A nanobody against a Bacillus DUF4183 domain

How do you grip a surface where greasy side chains, threonine hydroxyls and acidic groups lie side by side? The first need cover, while the others need partners if they are to give up their water. That is the problem posed by the strands and loops of our site, on a DUF4183 domain-containing protein from Bacillus.

The target sequence is MYISSTGQVGGLLNLSTLRIDLMNKTVETQVVNLLIFDTSVSPKATVFDETFNMPASSGTFRNFTPTIFPDQYEVVIRANTPNIVPFITGTAGVIGTLDANATFKSGDFFRWELPGAIVEL

Our starting nanobody is EVQLVESGGGLVQPGGSLRLSCAASGFTVSSYAMSWVRQAPGKGLEWVSYIYPKDGQTNYADSVKGRFTISRDNSKNTLYLQMNSLRAEDTASYYCARPGVGEDGKPVWGQGTLVTVSS

Modelled complex:
Amino acid sequence: MYISSTGQVGGLLNLSTLRIDLMNKTVETQVVNLLIFDTSVSPKATVFDETFNMPASSGTFRNFTPTIFPDQYEVVIRANTPNIVPFITGTAGVIGTLDANATFKSGDFFRWELPGAIVEL
Amino acid sequence: EVQLVESGGGLVQPGGSLRLSCAASGFTVSSYAMSWVRQAPGKGLEWVSYIYPKDGQTNYADSVKGRFTISRDNSKNTLYLQMNSLRAEDTASYYCARPGVGEDGKPVWGQGTLVTVSS
């Protein structure tokens, strides 16, 4: 399986919403797992865990709006292909202004491969 | 129609105990990372405690660690905060909250319940 991680990210005090956009760049339906961890505890704790199908050449998104904290988090995308492309944007304040410090482009992710596969839904 | 309703607040003496309840409707409490947050008069919001879905791991602010216990009763779809060894600085409105996750992304807050710790 292929893993894309933001690593630990801090400084969410004024962030209103974190939007995670995903693109399936393959010609096949892919099973994708989205994880969000609170990294302010040891071991880190899962606050969001969803597995879903992405049709060939499709995009999807998920929002995360913390109610106040955790202040430190990690976003992890798992798939059976390296070709699920992530993009993360954060919005801050009442009107949802984009926060450049909460933006993670595809190249901002740590990526590696582990044995095994994500099970089809 | 997603809703959180807190109860159990009141006046209590220093060193006393109080149990807050948060009844949830329109969603399953055990499916979300649920939290307690407080606001002292004239102050900002302060995170108090978190209970995680799946295995029910808990986390606490340093100011309440060892004195407060978060829990849930899945059969009643209810979140609890047991507060022991209360101090004057624990005086606040206490809110339970659910994060916004998924396509909806909208968080849910209760109305709050007032806890006053005074001699």

Numbering is sequential along each chain, with no antibody scheme. Every structure and every effect on binding here comes from computation, with nothing measured.

At the start, the binder's CDR2 lies against target D38, V41, A45 and V47, its CDR3 hydrogen-bonds to the backbone of target N63 and T65, and its framework meets target T67 to F69. Each round makes replacements in the best design so far, which we call the template.

We begin with S35N/Y50Q/P99I, and the predicted effect is negative. In the template, binder S35 hydrogen-bonds to target T67, and binder Y50 rests on target P70. The variant cannot be placed reliably, so we cannot see what becomes of these contacts.

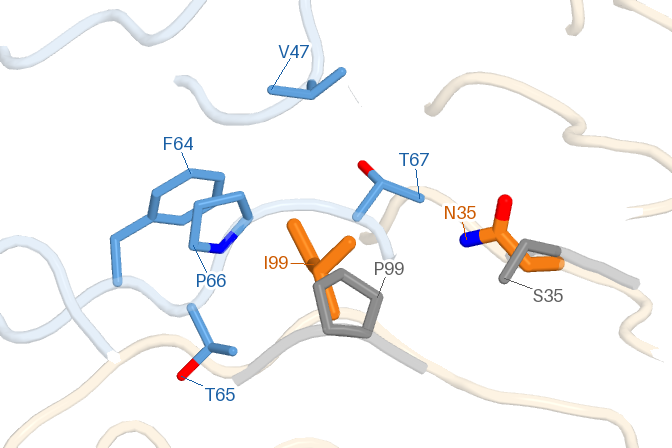
P99I and S35N near target V47 and F64 to T67, with old side chains gray, new ones orange and target residues blue. Dashes in these pictures mark polar contacts in a single prediction; the description keeps to bonds found in a majority of the models.

V101A/G102S/E103G is a much poorer predicted binder, with an uncertain pose. These CDR3 replacements shrink the valine touching target F48 and add a side chain to the glycine bonded to target N63. Either might unsettle the loop.

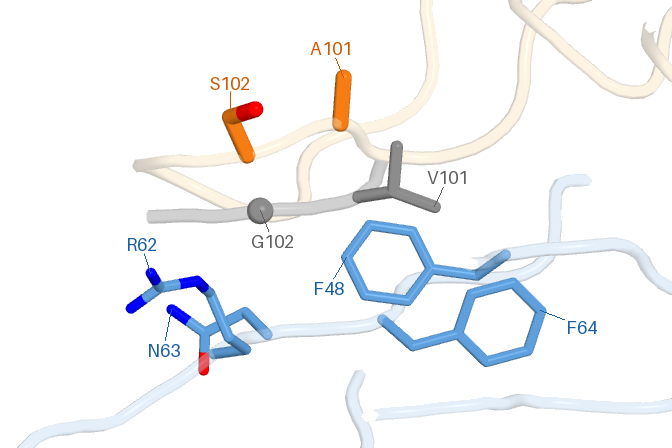
V101A and G102S, overlaid on the template's pose, near target F48, R62, N63 and F64.

For A33P/Y52R/P107I, the predicted effect is strongly negative, and no dependable complex emerges. Binder Y52 hydrogen-bonds to target D38 while covering A45 and V47. Arginine could pair with the acid, but may be a poor substitute for the flat ring.

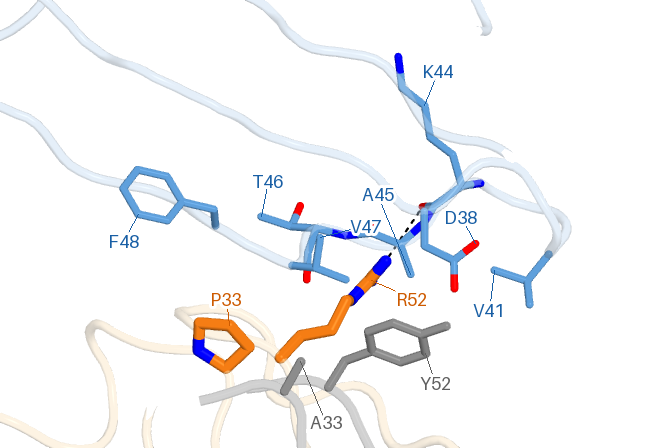
Y52R and A33P near target D38, V41 and K44 to F48.

N59M/R98T/V101I also gives a far poorer predicted binder. Binder N59 and V101 touch target V41 and F48, respectively, so greasier side chains might seem suitable. With the pose unresolved, the contacts offer no explanation.

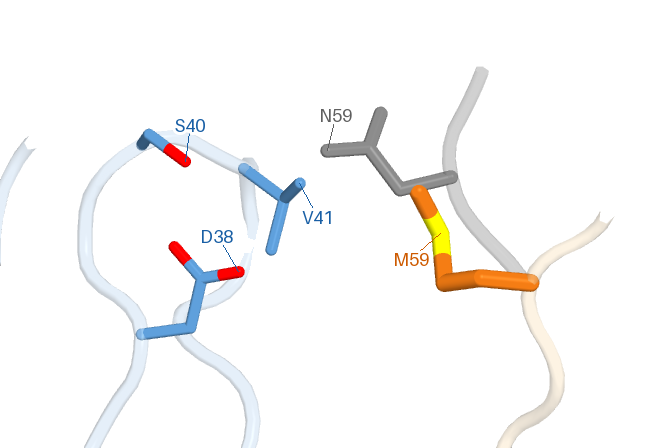
N59M near target D38, S40 and V41.

With Y50H/G100F, the predicted effect is sharply negative and the placement doubtful. Binder G100 pairs its backbone with target T65. Glycine allows close approaches and unusual backbone angles that phenylalanine may prevent, though the tyrosine changes too.

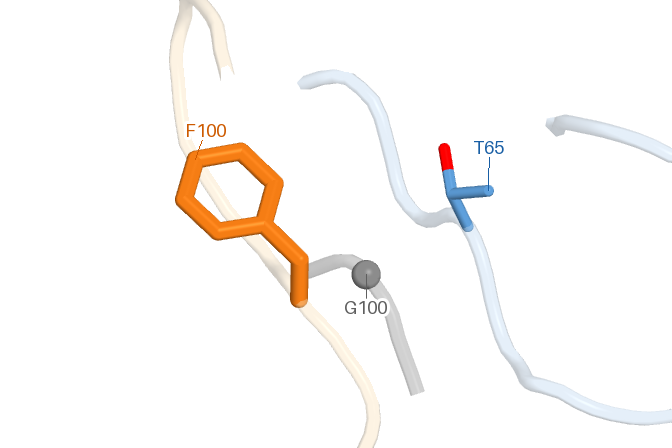
G100F beside target T65.

V101Q/D104F yields a poorer predicted binder. The glutamine still meets target F48, but the phenylalanine finds no lasting partner. Binder K54 gains a salt bridge to target D49, while binder G105 loses its hydrogen bond to target T65 and binder V37 leaves target I68. The losses apparently outweigh the gains.

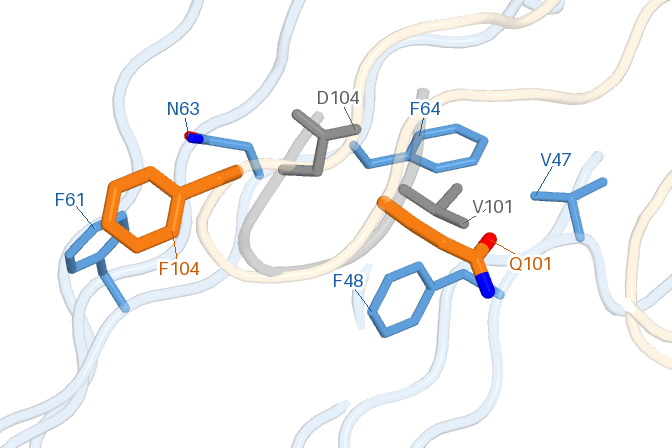
V101Q and D104F near target V47, F48, F61, N63 and F64.

Next comes Q57Y/G100S/G102S, whose predicted effect is very negative. Both glycines that pair with the target's backbone become serine, and the model settles on no clear arrangement. Even small side chains may be awkward here.

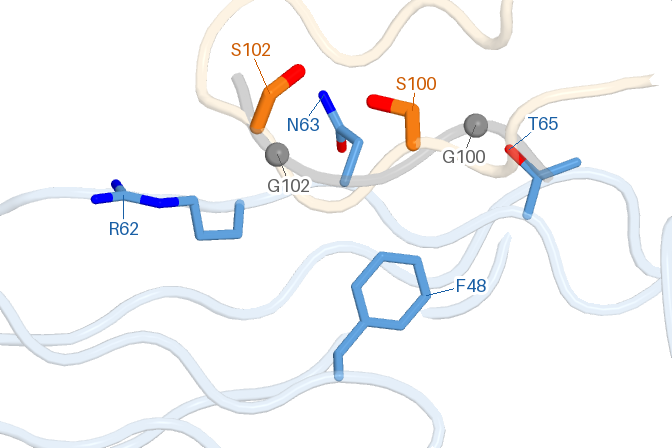
G100S and G102S near target F48, R62, N63 and T65.

Q57P/G100I/G102A is likewise a much poorer predicted binder, without a trustworthy pose. Binder Q57 only grazes the target, so suspicion again falls on the glycines, although proline could also distort CDR2.

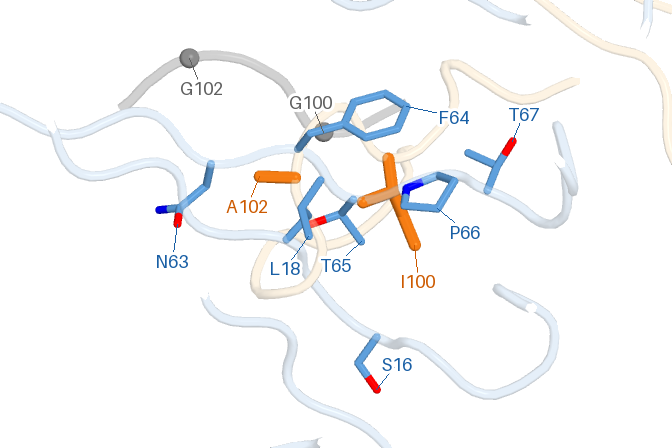
G100I and G102A, overlaid on the template's pose, near target S16, L18 and N63 to T67.

P53L/Q57T produces a better predicted binder. Binder P53 only brushes target T46, whereas L53 forms a backbone hydrogen bond with it and lies against T46, V47 and F48. Leucine supplies both a backbone NH, which proline lacks, and a nonpolar side chain, plausibly explaining the gain. Binder T57 stays peripheral, and binder W47 loses touch with target I68. Both replacements enter the template.

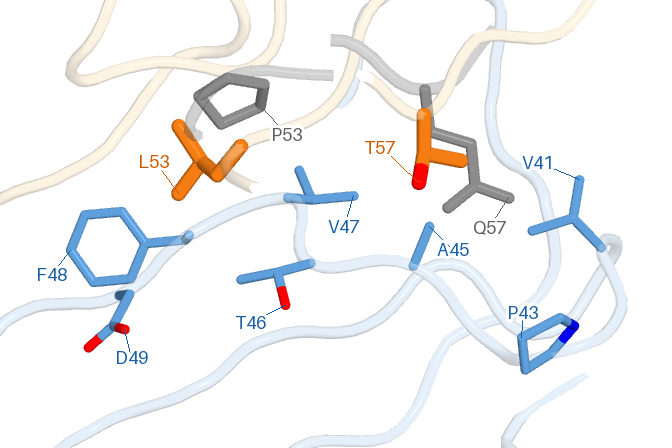
P53L and Q57T near target V41, P43 and A45 to D49.

For P99L/V101S/P107I, the predicted effect is strongly positive. Where binder P99 makes glancing contact, L99 settles against target F64 and P66. Binder I107 extends its contact from target T65 to T67, while binder S101 keeps target F48 but gives up F64. Nearby, binder S35 and V37 close on target T67 and binder W47 regains target I68, though packing on target F69 and by binder L45 is lost. Better nonpolar filling probably helps, but we cannot divide the credit. This becomes the template.

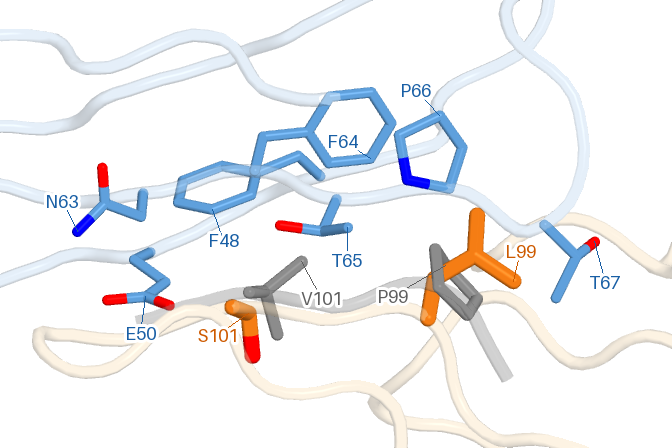
P99L and V101S near target F48, E50 and N63 to T67.

T57L/G100N is a far poorer predicted binder. Leucine touches target A45 just as threonine does, but asparagine loses the glycine's backbone bond to target T65. That points to binder position 100 as the likelier cause.

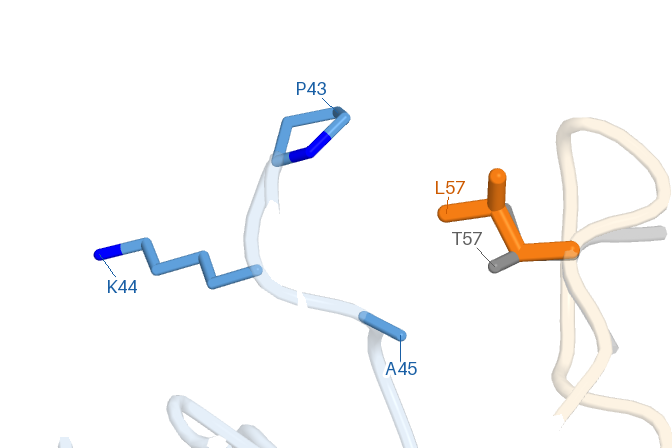
T57L near target P43, K44 and A45.

The predicted effect of A33S/L53A/I107P is heavily negative, with no reliable docking. Binder A33 turns polar beside target V47, position 53 loses the side chain covering target T46 and V47, and position 107 reverts to proline. Reduced nonpolar cover is a plausible reason.

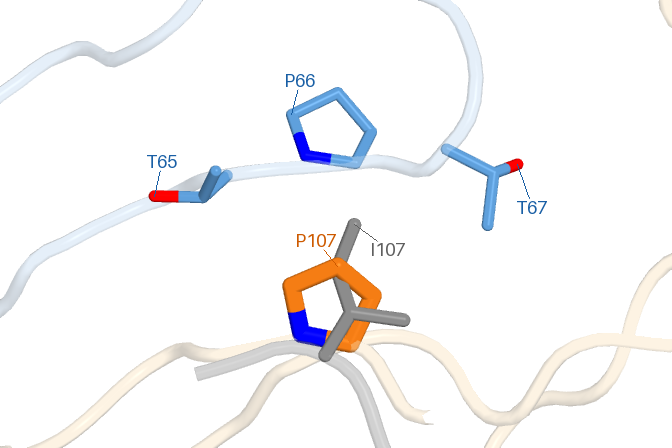
I107P near target T65, P66 and T67.

G100Y/S101A/G102L makes a much poorer predicted binder whose position is uncertain. In this template, the backbone of binder G102 bonds to target E50 as well as N63. Bulky residues at both glycines probably obstruct such close pairing.

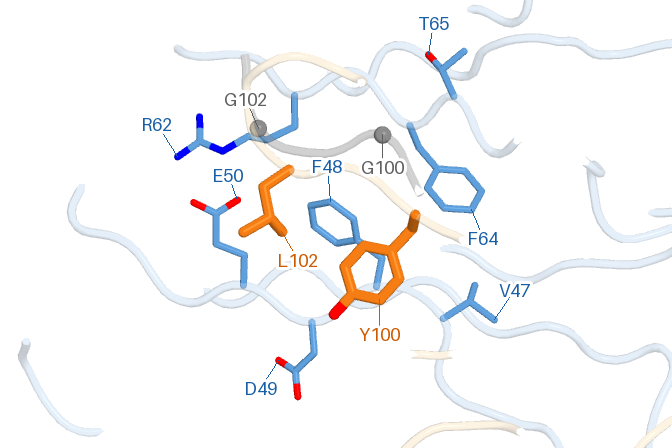
G102L and G100Y near target V47 to E50, R62, F64 and T65.

With Y52N/L53V/L99M, the predicted effect is strongly negative, and the complex is poorly defined. Asparagine and valine are smaller than the residues they replace, so CDR2 may no longer cover target A45 to V47.

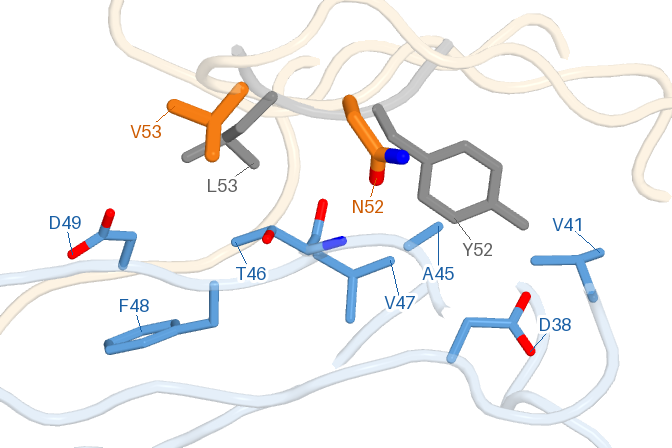
Y52N and L53V near target D38, V41 and A45 to D49.

Y50G/Y52M/L99A is a considerably poorer predicted binder. In the template, binder Y50 hydrogen-bonds to target T67 and I68, and glycine keeps none of this. Methionine retains much of the packing of binder Y52 but loses its hydrogen bond to target D38. Alanine reaches target P66 but not F64, and binder L53 loses its backbone bond. Packing alone seems unable to stand in for the tyrosines.

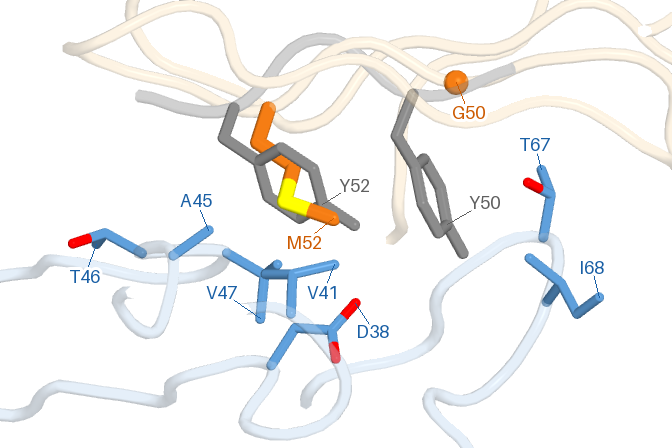
Y52M and Y50G near target D38, V41, A45 to V47, T67 and I68.

For N59Y/L99Y, the predicted effect is very negative, leaving no credible pose. The tyrosines may be too large for the spaces beside target V41 and beside target F64 and P66.

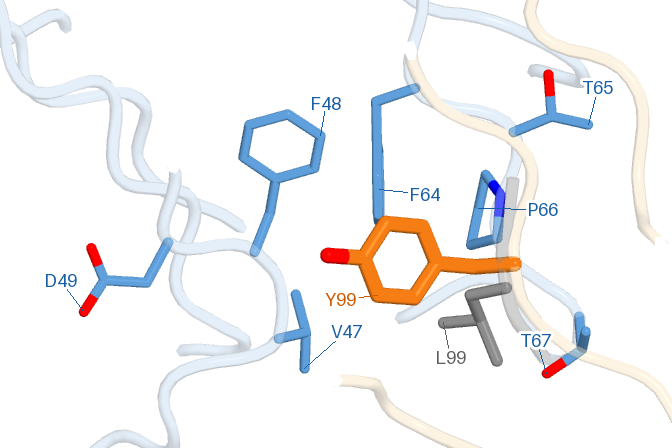
L99Y near target V47 to D49 and F64 to T67.

G100S/G102S/E103S gives a far poorer predicted binder that cannot be located with confidence. Besides both glycines, it replaces binder E103, which leans on target F61 and bonds through its backbone to N63. The stretch that follows the target's strand is probably disturbed.

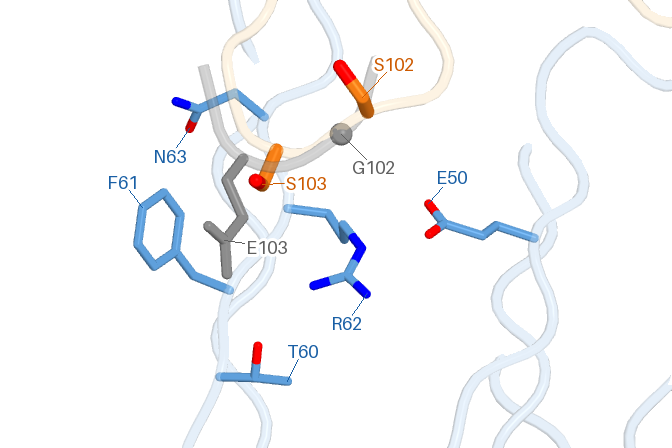
E103S and G102S near target E50 and T60 to N63.

S35T/N59T/L99M looks conservative, yet its predicted effect is strongly negative. Methionine keeps target F64 and P66 and adds V47, while binder T59 scarcely reaches target V41. Binder positions 35 and 50 both lose their hydrogen bonds to target T67, and binder V37 loses contact with it. The extra methyl of binder T35 may crowd this polar cluster.

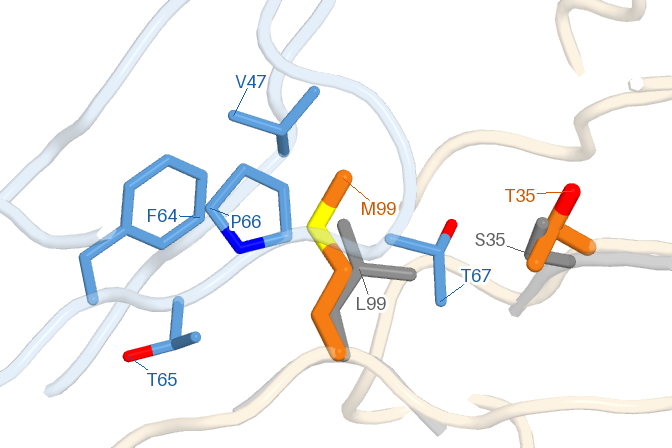
L99M and S35T near target V47 and F64 to T67.

K54I/L99R/E103N is a much poorer predicted binder, with no convincing pose. It removes the lysine that forms a salt bridge with target D49 and puts a charge at the nonpolar contact with target F64 and P66. Both could be costly, as could shortening binder E103.

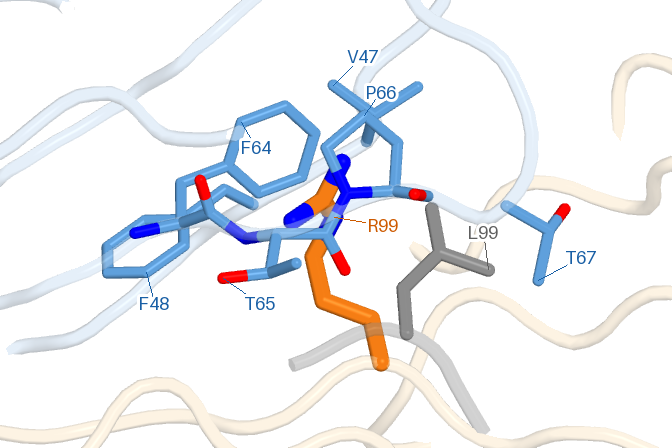
L99R, overlaid on the template's pose, near target V47, F48 and F64 to T67.

The best design overall carries P53L/Q57T/P99L/V101S/P107I. It is a far better predicted binder than the start, with a confidently modelled interface.

Its sequence is EVQLVESGGGLVQPGGSLRLSCAASGFTVSSYAMSWVRQAPGKGLEWVSYIYLKDGTTNYADSVKGRFTISRDNSKNTLYLQMNSLRAEDTASYYCARLGSGEDGKIVWGQGTLVTVSS

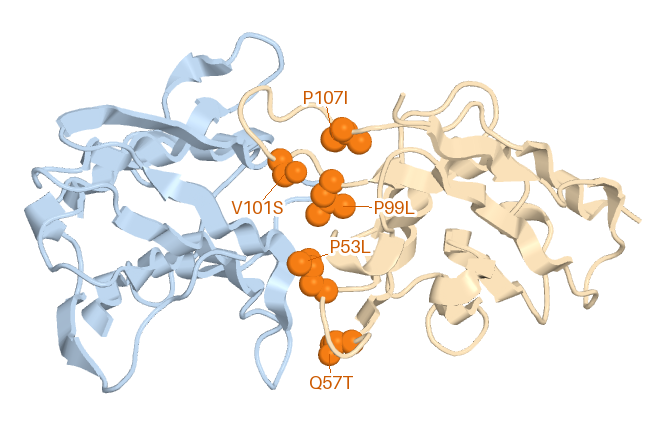
The whole final complex, with the target pale blue, the binder pale orange and side chains that differ from the start as orange spheres.

So what does this target want? Since replacements always come in groups, each preference is an inference. The predictions favor backbone pairing along two stretches: binder L53 with target T46, and binder G100 and G102 with target T65 and N63. Around these, they favor aliphatic cover, with leucine at binder 53 over target T46 and V47, leucine at 99 against target F64 and P66, and isoleucine at 107 over target T65 and T67. A small serine suffices at binder 101.

They also favor specific polar partners: binder Y52 for target D38, binder K54 for target D49, and binder S35 and Y50 for target T67. What they disfavor is any side chain at binder 100 or 102, the loss of either tyrosine, and a tiny, aromatic or charged residue at binder 99, where even methionine appears only in poorer predicted binders.